Reshaping a nanobody against a DUF2007 protein

The target, a DUF2007 domain-containing protein from Rhodobacterales (possibly one domain of it): MKELLRTTDPTVIAFATVLLEGEGITAFAMDVHMSILDGSLGILPQRLMVADRDLFMARAILNDNGVEVLA

The starting binder, a 122-residue nanobody: QVQLQESGGGLVQAGGSLRLSCAVSGSLSNIIATGWYRQAPGKQREFVASILSSGLLLYRDSVKGRFTISRDNAKNTVYLQMNSLKPEDTAVYYCNAIEQVGSGSYRYARYWGQGTQVTVSS

Folding the sequences together gives this model.
């Protein structure tokens, strides 16, 4: 699995997921959680992940739709 | 469920301007994105612009600086201001909305309008 993008805006995750699914690419959102039981609080980004074989095409699709991806 | 109605298409000379409107009705509480796609004859439908519920604006590179997407929340209407129009902008323009329909990460619905024709003559 490879990381396409990371954002604190869940609407970007949703938008990107719909775009990729429309092209037959499955994407996985990974939530990163801070443990509040240990007194740690924070807003962590979500990571959008794809299979290694899909990375190049997924980056192209997102760039063509104005979504910024990791270099 | 969400319903979309486009308006504002027409015939315009190159260098001209048009403003497209998309009236959004129905269940609006979980709309995460509203935007515009276009399709010219014999071509695949392509992204033009979108406004996310976060306020983020996204544009196809070829329209940046010429097109502006905006939203009027009081009217539940999304606009596409198209300036400096070119013959290659000729297409049917479709409004699109994405709704989160469940509690899961992958529960989304896409809705499409009927389309409005934009024709740019040289």
């Amino acid at each position: 699995m490879k990381e396409l993008l990371r954002t604190t805006d869940p609407t970007v995750i949703a938008f990107a997921t719909v775009l990729l699914e429309g092209e037959g690419i499955t994407a996985f959102a990974m939530d990163v959680h801070m443990s509040i039981l240990d007194g740690s609080l924070g807003i962590l980004p979500q990571r959008l992940m794809v299979a290694d074989r899909d990375l190049f095409m997924a980056r192209a699709i997102l760039n063509d739709n104005g979504v910024e991806v990791l270099a | 469920q969400v319903q979309l109605q486009e308006s504002g298409g027409g015939l315009v000379q190159a260098g001209g301007s048009l403003r497209l409107s998309c009236a959004v009705s129905g269940s609006l509480s979980n709309i995460i994105a509203t935007g515009w796609y276009r399709q010219a004859p014999g071509k695949q439908r392509e992204f033009v612009a979108s406004i996310l519920s976060s306020g983020l604006l996204l544009y196809r590179d070829s329209v940046k600086g010429r097109f502006t997407i905006s939203r009027d929340n009081a009217k539940n209407t999304v606009y596409l201001q198209m300036n400096s129009l070119k013959p290659e902008d000729t297409a049917v323009y479709y409004c699109n909305a994405i709704e989160q329909v469940g509690s899961g990460s992958y529960r989304y619905a896409r809705y499409w309008g009927q389309g409005t024709q934009v024709t740019v003559s040289s």

The site centers on a target helix running from Pro10 to Leu19, with Asp9 just before it. Around it lie strand residues Ala29, Asp31 and Gln46, and a stretch from Asn63 to Val67 where another helix gives way to a loop. The nanobody meets the site with its three CDR loops and some framework. Numbering is sequential along each chain and follows no antibody scheme.

Nothing here is measured: the structures are computed, and the effect of each swap is inferred from how a prediction model rates the interface. Each trial changes one binder residue in the template, meaning the best design so far, and is compared with it.

Trial 1. With p.Leu58Phe in CDR2, predicted binding is improved. The leucine packs against target Phe15, and the phenylalanine keeps that contact while reaching target Gly66 and Val67. In the binder's framework, Phe47 gains contact with target Phe15 and Leu19, and Asp61 forms a backbone-to-backbone hydrogen bond with target Asp64. The broader ring may help this side of the nanobody settle, though the gain could come from any of these contacts. The swap joins the template.

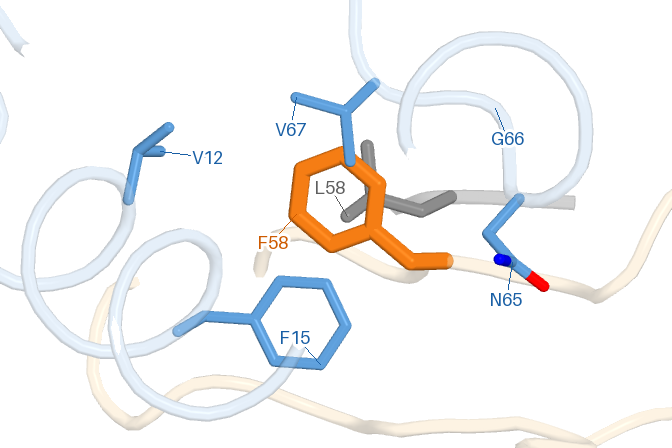
The p.Leu58Phe swap near target Phe15, Gly66 and Val67, with the old side chain in gray, the new one in orange and target residues in blue. The close-ups each come from a single predicted structure, whose polar contacts are dashed; some don't hold up in repeat predictions, and the text doesn't count them.

Trial 2. The CDR3 swap p.Arg110Gln scores above the template. Both side chains rest on target Val18, so the contacts do not explain the difference. One possibility is that a shorter, neutral side chain sits more easily than a charged one beside a hydrophobic valine. Gln110 is carried forward with Phe58.

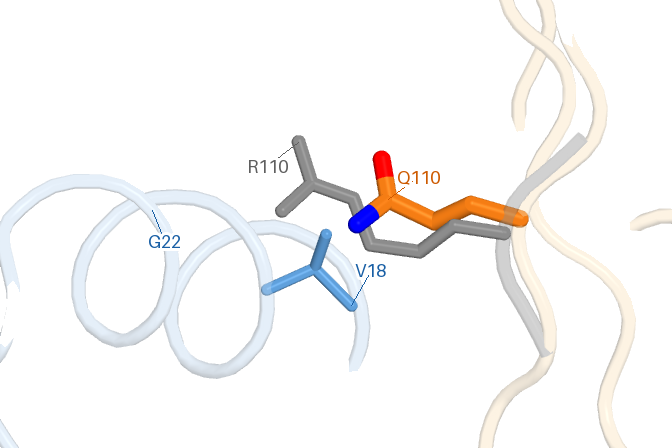
The p.Arg110Gln swap beside target Val18 and Gly22.

Trial 3. Also in CDR3, p.Ile98Lys makes the nanobody far less likely to bind, by the model. Ile98 lies against target Phe15 and Val18, but with lysine the model cannot place the binder with any confidence, so there are no new contacts to read. Burying a charge is costly without a partner to offset it, and these two nonpolar residues offer none, which is the likely trouble. Ile98 stays.

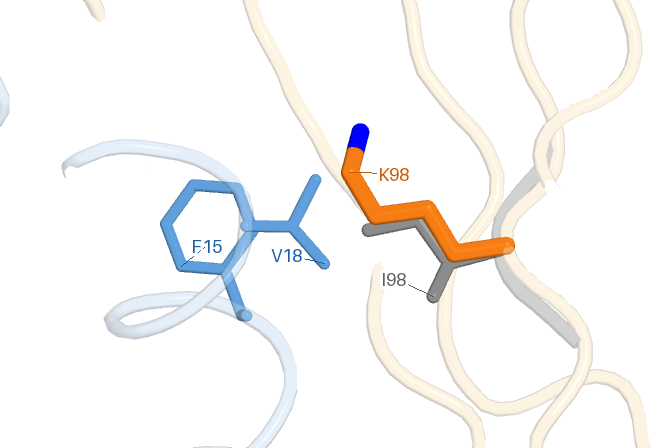
The p.Ile98Lys variant laid onto the template's pose, with target Phe15 and Val18.

Trial 4. Predicted affinity decreases sharply with p.Leu52Glu in CDR2. The leucine covers target Thr11, Val12 and Phe15, whereas the glutamate retains only Thr11. Binder Ser54 also stops packing against Thr11. A carboxylate prefers water to the hydrophobic face of a helix, and giving up Val12 and Phe15 plausibly accounts for much of the drop. The template keeps its leucine.

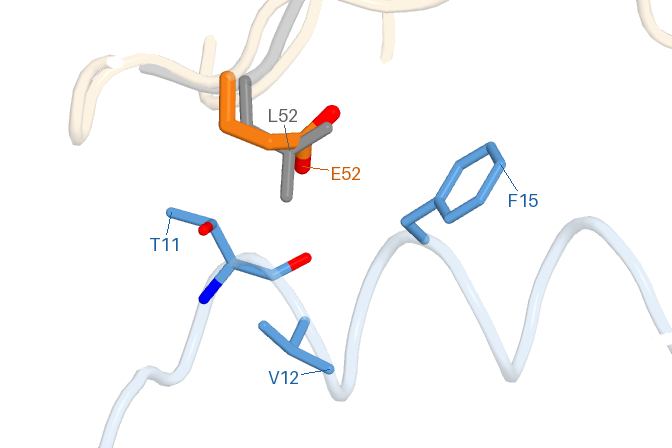
The p.Leu52Glu swap with target Thr11, Val12 and Phe15.

Trial 5. The swap p.Tyr59Phe, in CDR2, leaves predicted binding essentially unchanged. Tyrosine only grazes target Asp64, Asn65 and Gly66, and phenylalanine does the same. The two differ by a hydroxyl, which appears to contribute little at this edge of the site. Tyr59 remains.

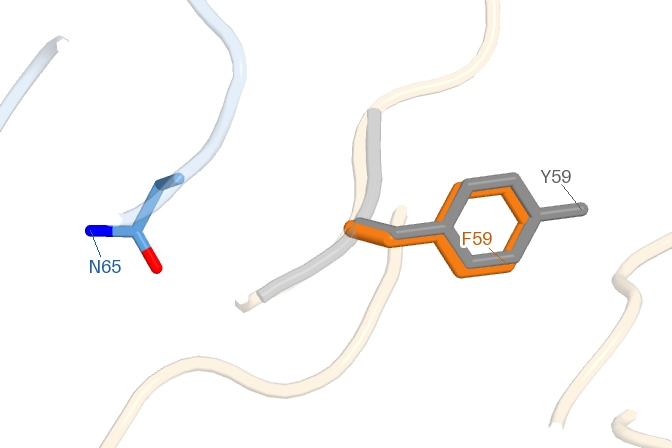
The p.Tyr59Phe swap near target Asn65.

Trial 6. In CDR1, p.Leu28Ile scores about level with the template. Neither residue makes lasting contact with the target. Moving the branch point of a side chain away from the interface would be expected to matter mainly through the shape of the loop, and no such effect shows here. The swap is not kept.

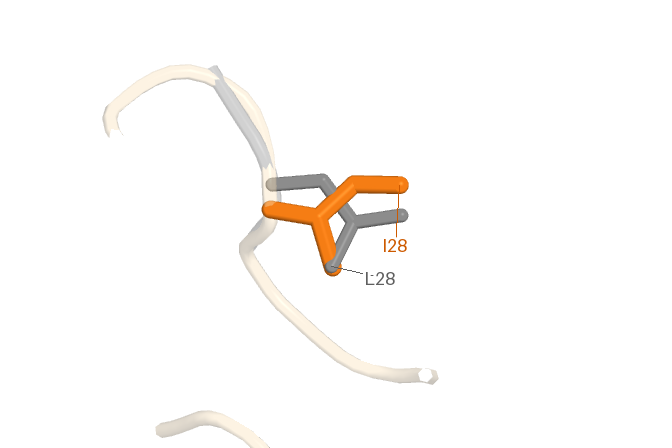
The p.Leu28Ile swap, with no target residue close enough to draw.

Trial 7. After p.Ser50Val in CDR2, the nanobody is about as likely to bind as before, by the model. Serine and valine both touch target Phe15, while binder Ser54 loses its packing against target Thr11. Valine might seem the better neighbor for an aromatic ring, but it picks up no additional partner. Either small residue seems to fit, and Ser50 is retained.

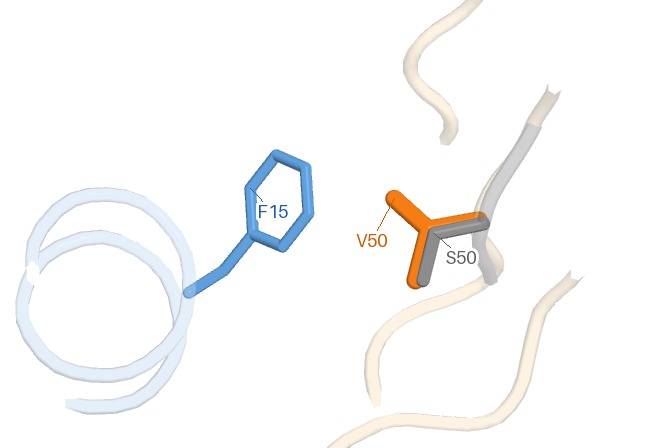
The p.Ser50Val swap next to target Phe15.

Trial 8. Predicted affinity increases with p.Ile32Met in CDR1. Isoleucine contacts target Thr11 and Ala14, and methionine holds both while extending to Pro10 at the start of the helix. Its longer, unbranched chain can bend along a surface, which probably lets it cover nonpolar area that the stiffer isoleucine misses. The template now carries Met32, Phe58 and Gln110.

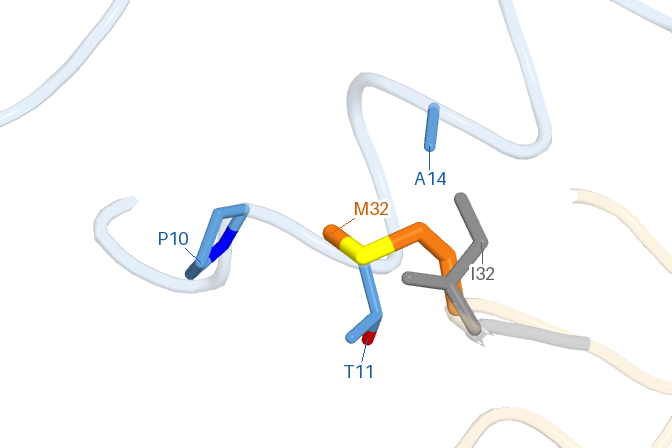
The p.Ile32Met swap with target Pro10, Thr11 and Ala14.

Trial 9. With p.Tyr59His in CDR2, predicted binding holds steady. The smaller, more polar ring brushes target Asp64, Asn65 and Gly66 just as tyrosine does. Histidine can donate or accept hydrogen bonds, but none appears across the interface here. The template is left as it is.

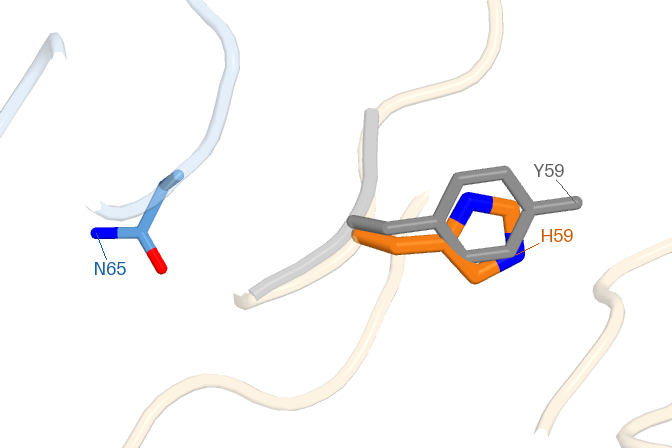
The p.Tyr59His swap near target Asn65.

Trial 10. The CDR3 swap p.Tyr106Ser scores neither clearly above nor below the template. Tyr106 packs against target Ala29 and Gln46 and hydrogen bonds to Asp31 and Gln46, while serine has no consistent contact at all. The lost contacts would suggest a penalty, so they do not explain the result. Perhaps hydrogen bonds on this flank offer little over those the same groups can make with water. Tyr106 stays.

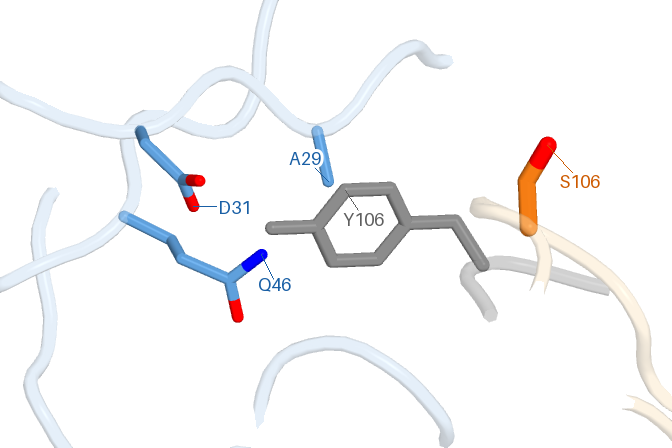
The p.Tyr106Ser swap with target Ala29, Asp31 and Gln46.

Trial 11. Predicted affinity barely moves with p.Ile98Val in CDR3. Valine, one carbon shorter, stays on target Val18 but no longer reaches Phe15. Set beside the lysine of trial 3, this suggests that nonpolar character matters more here than the full length of isoleucine. With nothing gained, the template keeps Ile98.

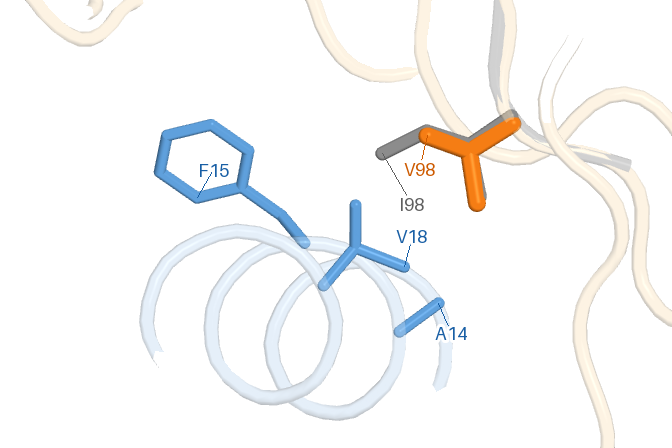
The p.Ile98Val swap near target Ala14, Phe15 and Val18.

Trial 12. The variant carrying p.Phe58Asp in CDR2 scores far below the template. The phenylalanine's contacts with target Phe15, Gly66 and Val67 vanish, and the nanobody adopts a different pose in which Asp58 packs against target Arg59 and forms a salt bridge with it. A short, charged side chain probably cannot stand in for the ring on that nonpolar patch. The salt bridge looks attractive in isolation, but it belongs to a much less favored complex. Phe58 is retained.

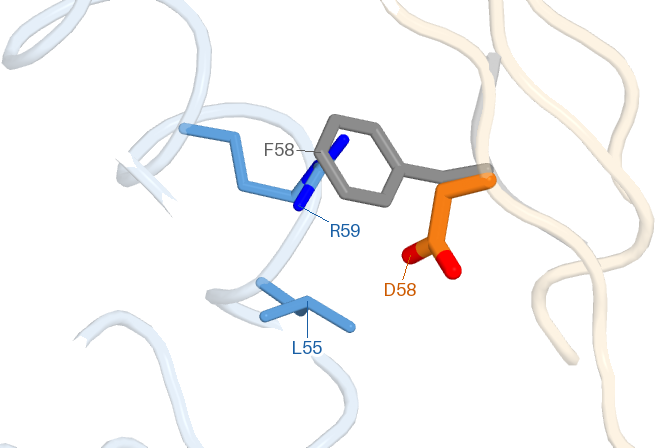
The p.Phe58Asp swap with target Leu55 and Arg59, showing the old binder laid onto the new pose.

Trial 13. Making p.Ser53Thr in CDR2 has no clear effect on predicted binding. Both residues only skim target Thr11. Threonine keeps the hydroxyl and adds a methyl group, which apparently finds little to pack against. The serine remains.

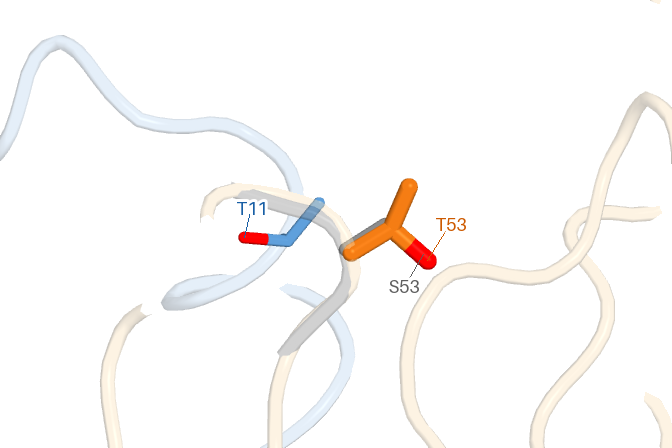
The p.Ser53Thr swap near target Thr11.

Trial 14. By the model, p.Leu56Lys in CDR2 leaves the chance of binding much the same. Leucine has only glancing contact with target Asp9 and Val12, whereas lysine forms a salt bridge with Asp9 and packs on Val12. Unlike at position 98, the charge has a partner, which may be why it is tolerated. Pulling both charged groups partly out of water could cancel what the bridge provides. The swap is not carried forward.

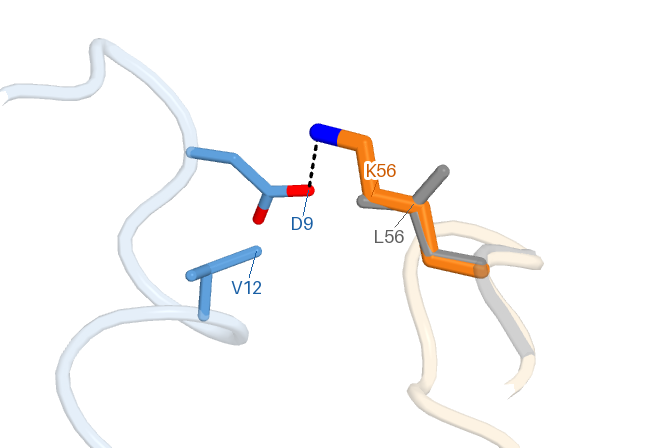
The p.Leu56Lys swap with target Asp9 and Val12.

Trial 15. Predicted binding is reduced by p.Tyr108Ala in CDR3. The tyrosine lies across target Ala14, Thr17 and Val18, and alanine only just reaches Val18. Binder Tyr106 also loses its hydrogen bonds to target Asp31 and Gln46, along with its packing on Gln46. Since trial 10 gives up those Tyr106 contacts at no clear cost, the missing ring on the helix is the likelier cause. Tyr108 stays.

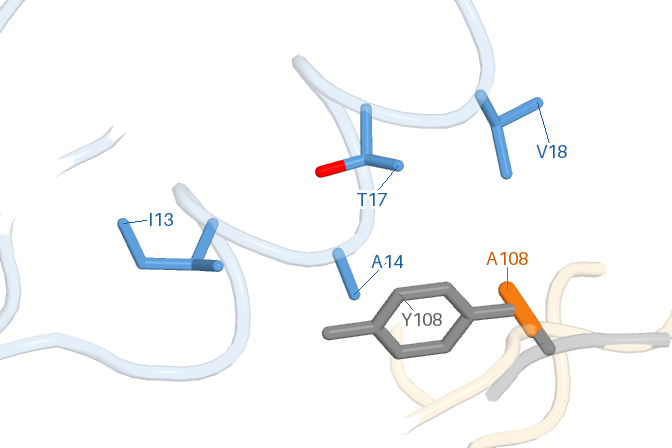
The p.Tyr108Ala swap with target Ile13, Ala14, Thr17 and Val18.

Trial 16. With p.Tyr106Pro in CDR3, the design scores on a par with the template. Proline keeps none of the tyrosine's contacts with target Ala29, Asp31 and Gln46, and it also restricts the loop's backbone. That both serine and proline are accepted suggests the predicted complex depends little on this side chain. The template again keeps Tyr106.

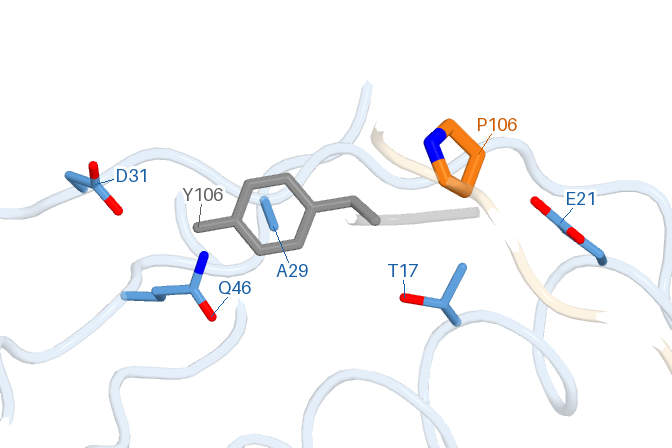
The p.Tyr106Pro swap with target Ala29, Asp31 and Gln46 among the residues drawn.

Trial 17. The swap p.Phe58Leu restores the original CDR2 residue, and predicted binding is about unchanged. Leucine packs on target Phe15 and Val67, giving up only Gly66. This tempers trial 1, where phenylalanine comes out ahead. The template has since gained Gln110 and Met32, and leucine now reaches Val67, so the ring's advantage may depend on its surroundings. Phe58 remains.

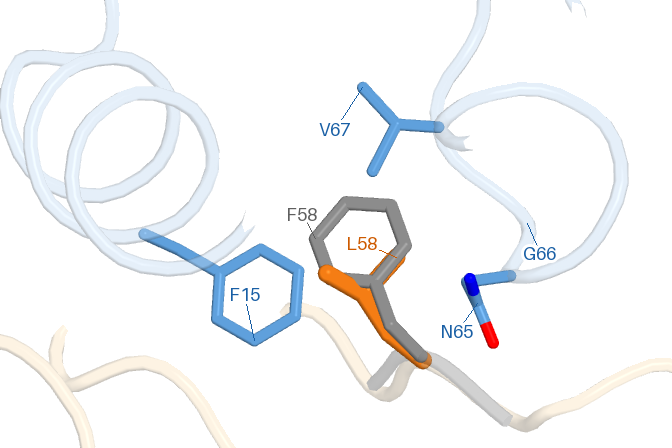
The p.Phe58Leu swap with target Phe15, Asn65, Gly66 and Val67.

Trial 18. At the same position, p.Phe58Tyr gives a similar predicted affinity to the template. Tyrosine reproduces the packing on target Phe15, Gly66 and Val67, and its hydroxyl brings no evident benefit or penalty. Taken with leucine and aspartate, this points to a need for a sizable hydrophobic group rather than one particular residue. Phenylalanine is kept.

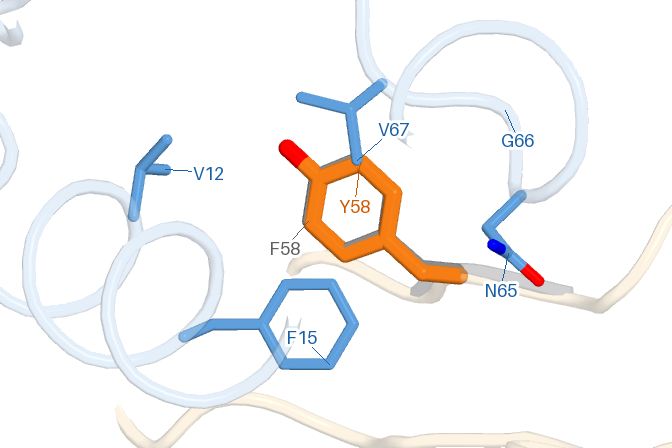
The p.Phe58Tyr swap with target Val12, Phe15, Gly66 and Val67 among the residues drawn.

Trial 19. The CDR2 swap p.Tyr59Asn makes no appreciable difference to predicted binding. Asparagine has the same faint contact with target Asp64, Asn65 and Gly66 as tyrosine. Even the ring seems dispensable, as might be expected of a side chain so lightly engaged. The template is unaltered.

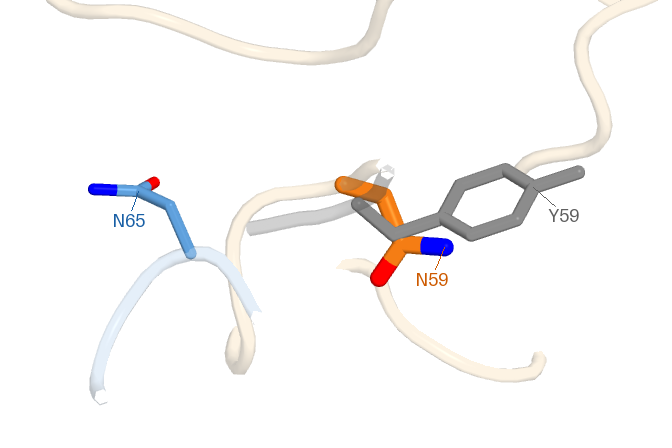
The p.Tyr59Asn swap near target Asn65.

The best design overall is the one from trial 8, combining p.Ile32Met, p.Leu58Phe and p.Arg110Gln. It scores far above the starting nanobody, and the model is confident in its interface.

Its sequence: QVQLQESGGGLVQAGGSLRLSCAVSGSLSNIMATGWYRQAPGKQREFVASILSSGLLFYRDSVKGRFTISRDNAKNTVYLQMNSLKPEDTAVYYCNAIEQVGSGSYRYAQYWGQGTQVTVSS

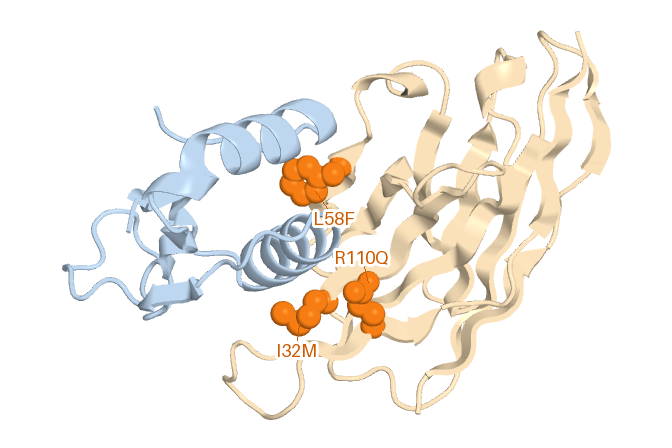
The whole final complex, with the target in pale blue, the binder in pale orange and the side chains that differ from the start as orange spheres.

For this target, the predictions favor a binder that covers the nonpolar face of the helix from Pro10 to Val18. Around target Phe15 and Val18, they favor leucine at binder position 52, isoleucine or valine at 98, and a large hydrophobic residue at 58, where phenylalanine, tyrosine and leucine are comparable in the final background. Tyr108 is preferred to alanine across target Ala14, Thr17 and Val18. At the ends of this patch, methionine at 32 reaches target Pro10, and glutamine at 110 is preferred to arginine beside Val18. Binder Phe47, Ser54 and Asp61 also contact the target in the final model, but their importance is untested.

The main thing to avoid is charge in the hydrophobic center: glutamate at 52, aspartate at 58 and lysine at 98 each bring a large predicted loss. Binder positions 28, 50, 53, 56, 59 and 106 accept the swaps tried without gaining from them, even when a salt bridge appears or hydrogen bonds disappear. By the model, well-fitted nonpolar packing on the helix counts for more than polar contacts around its edge.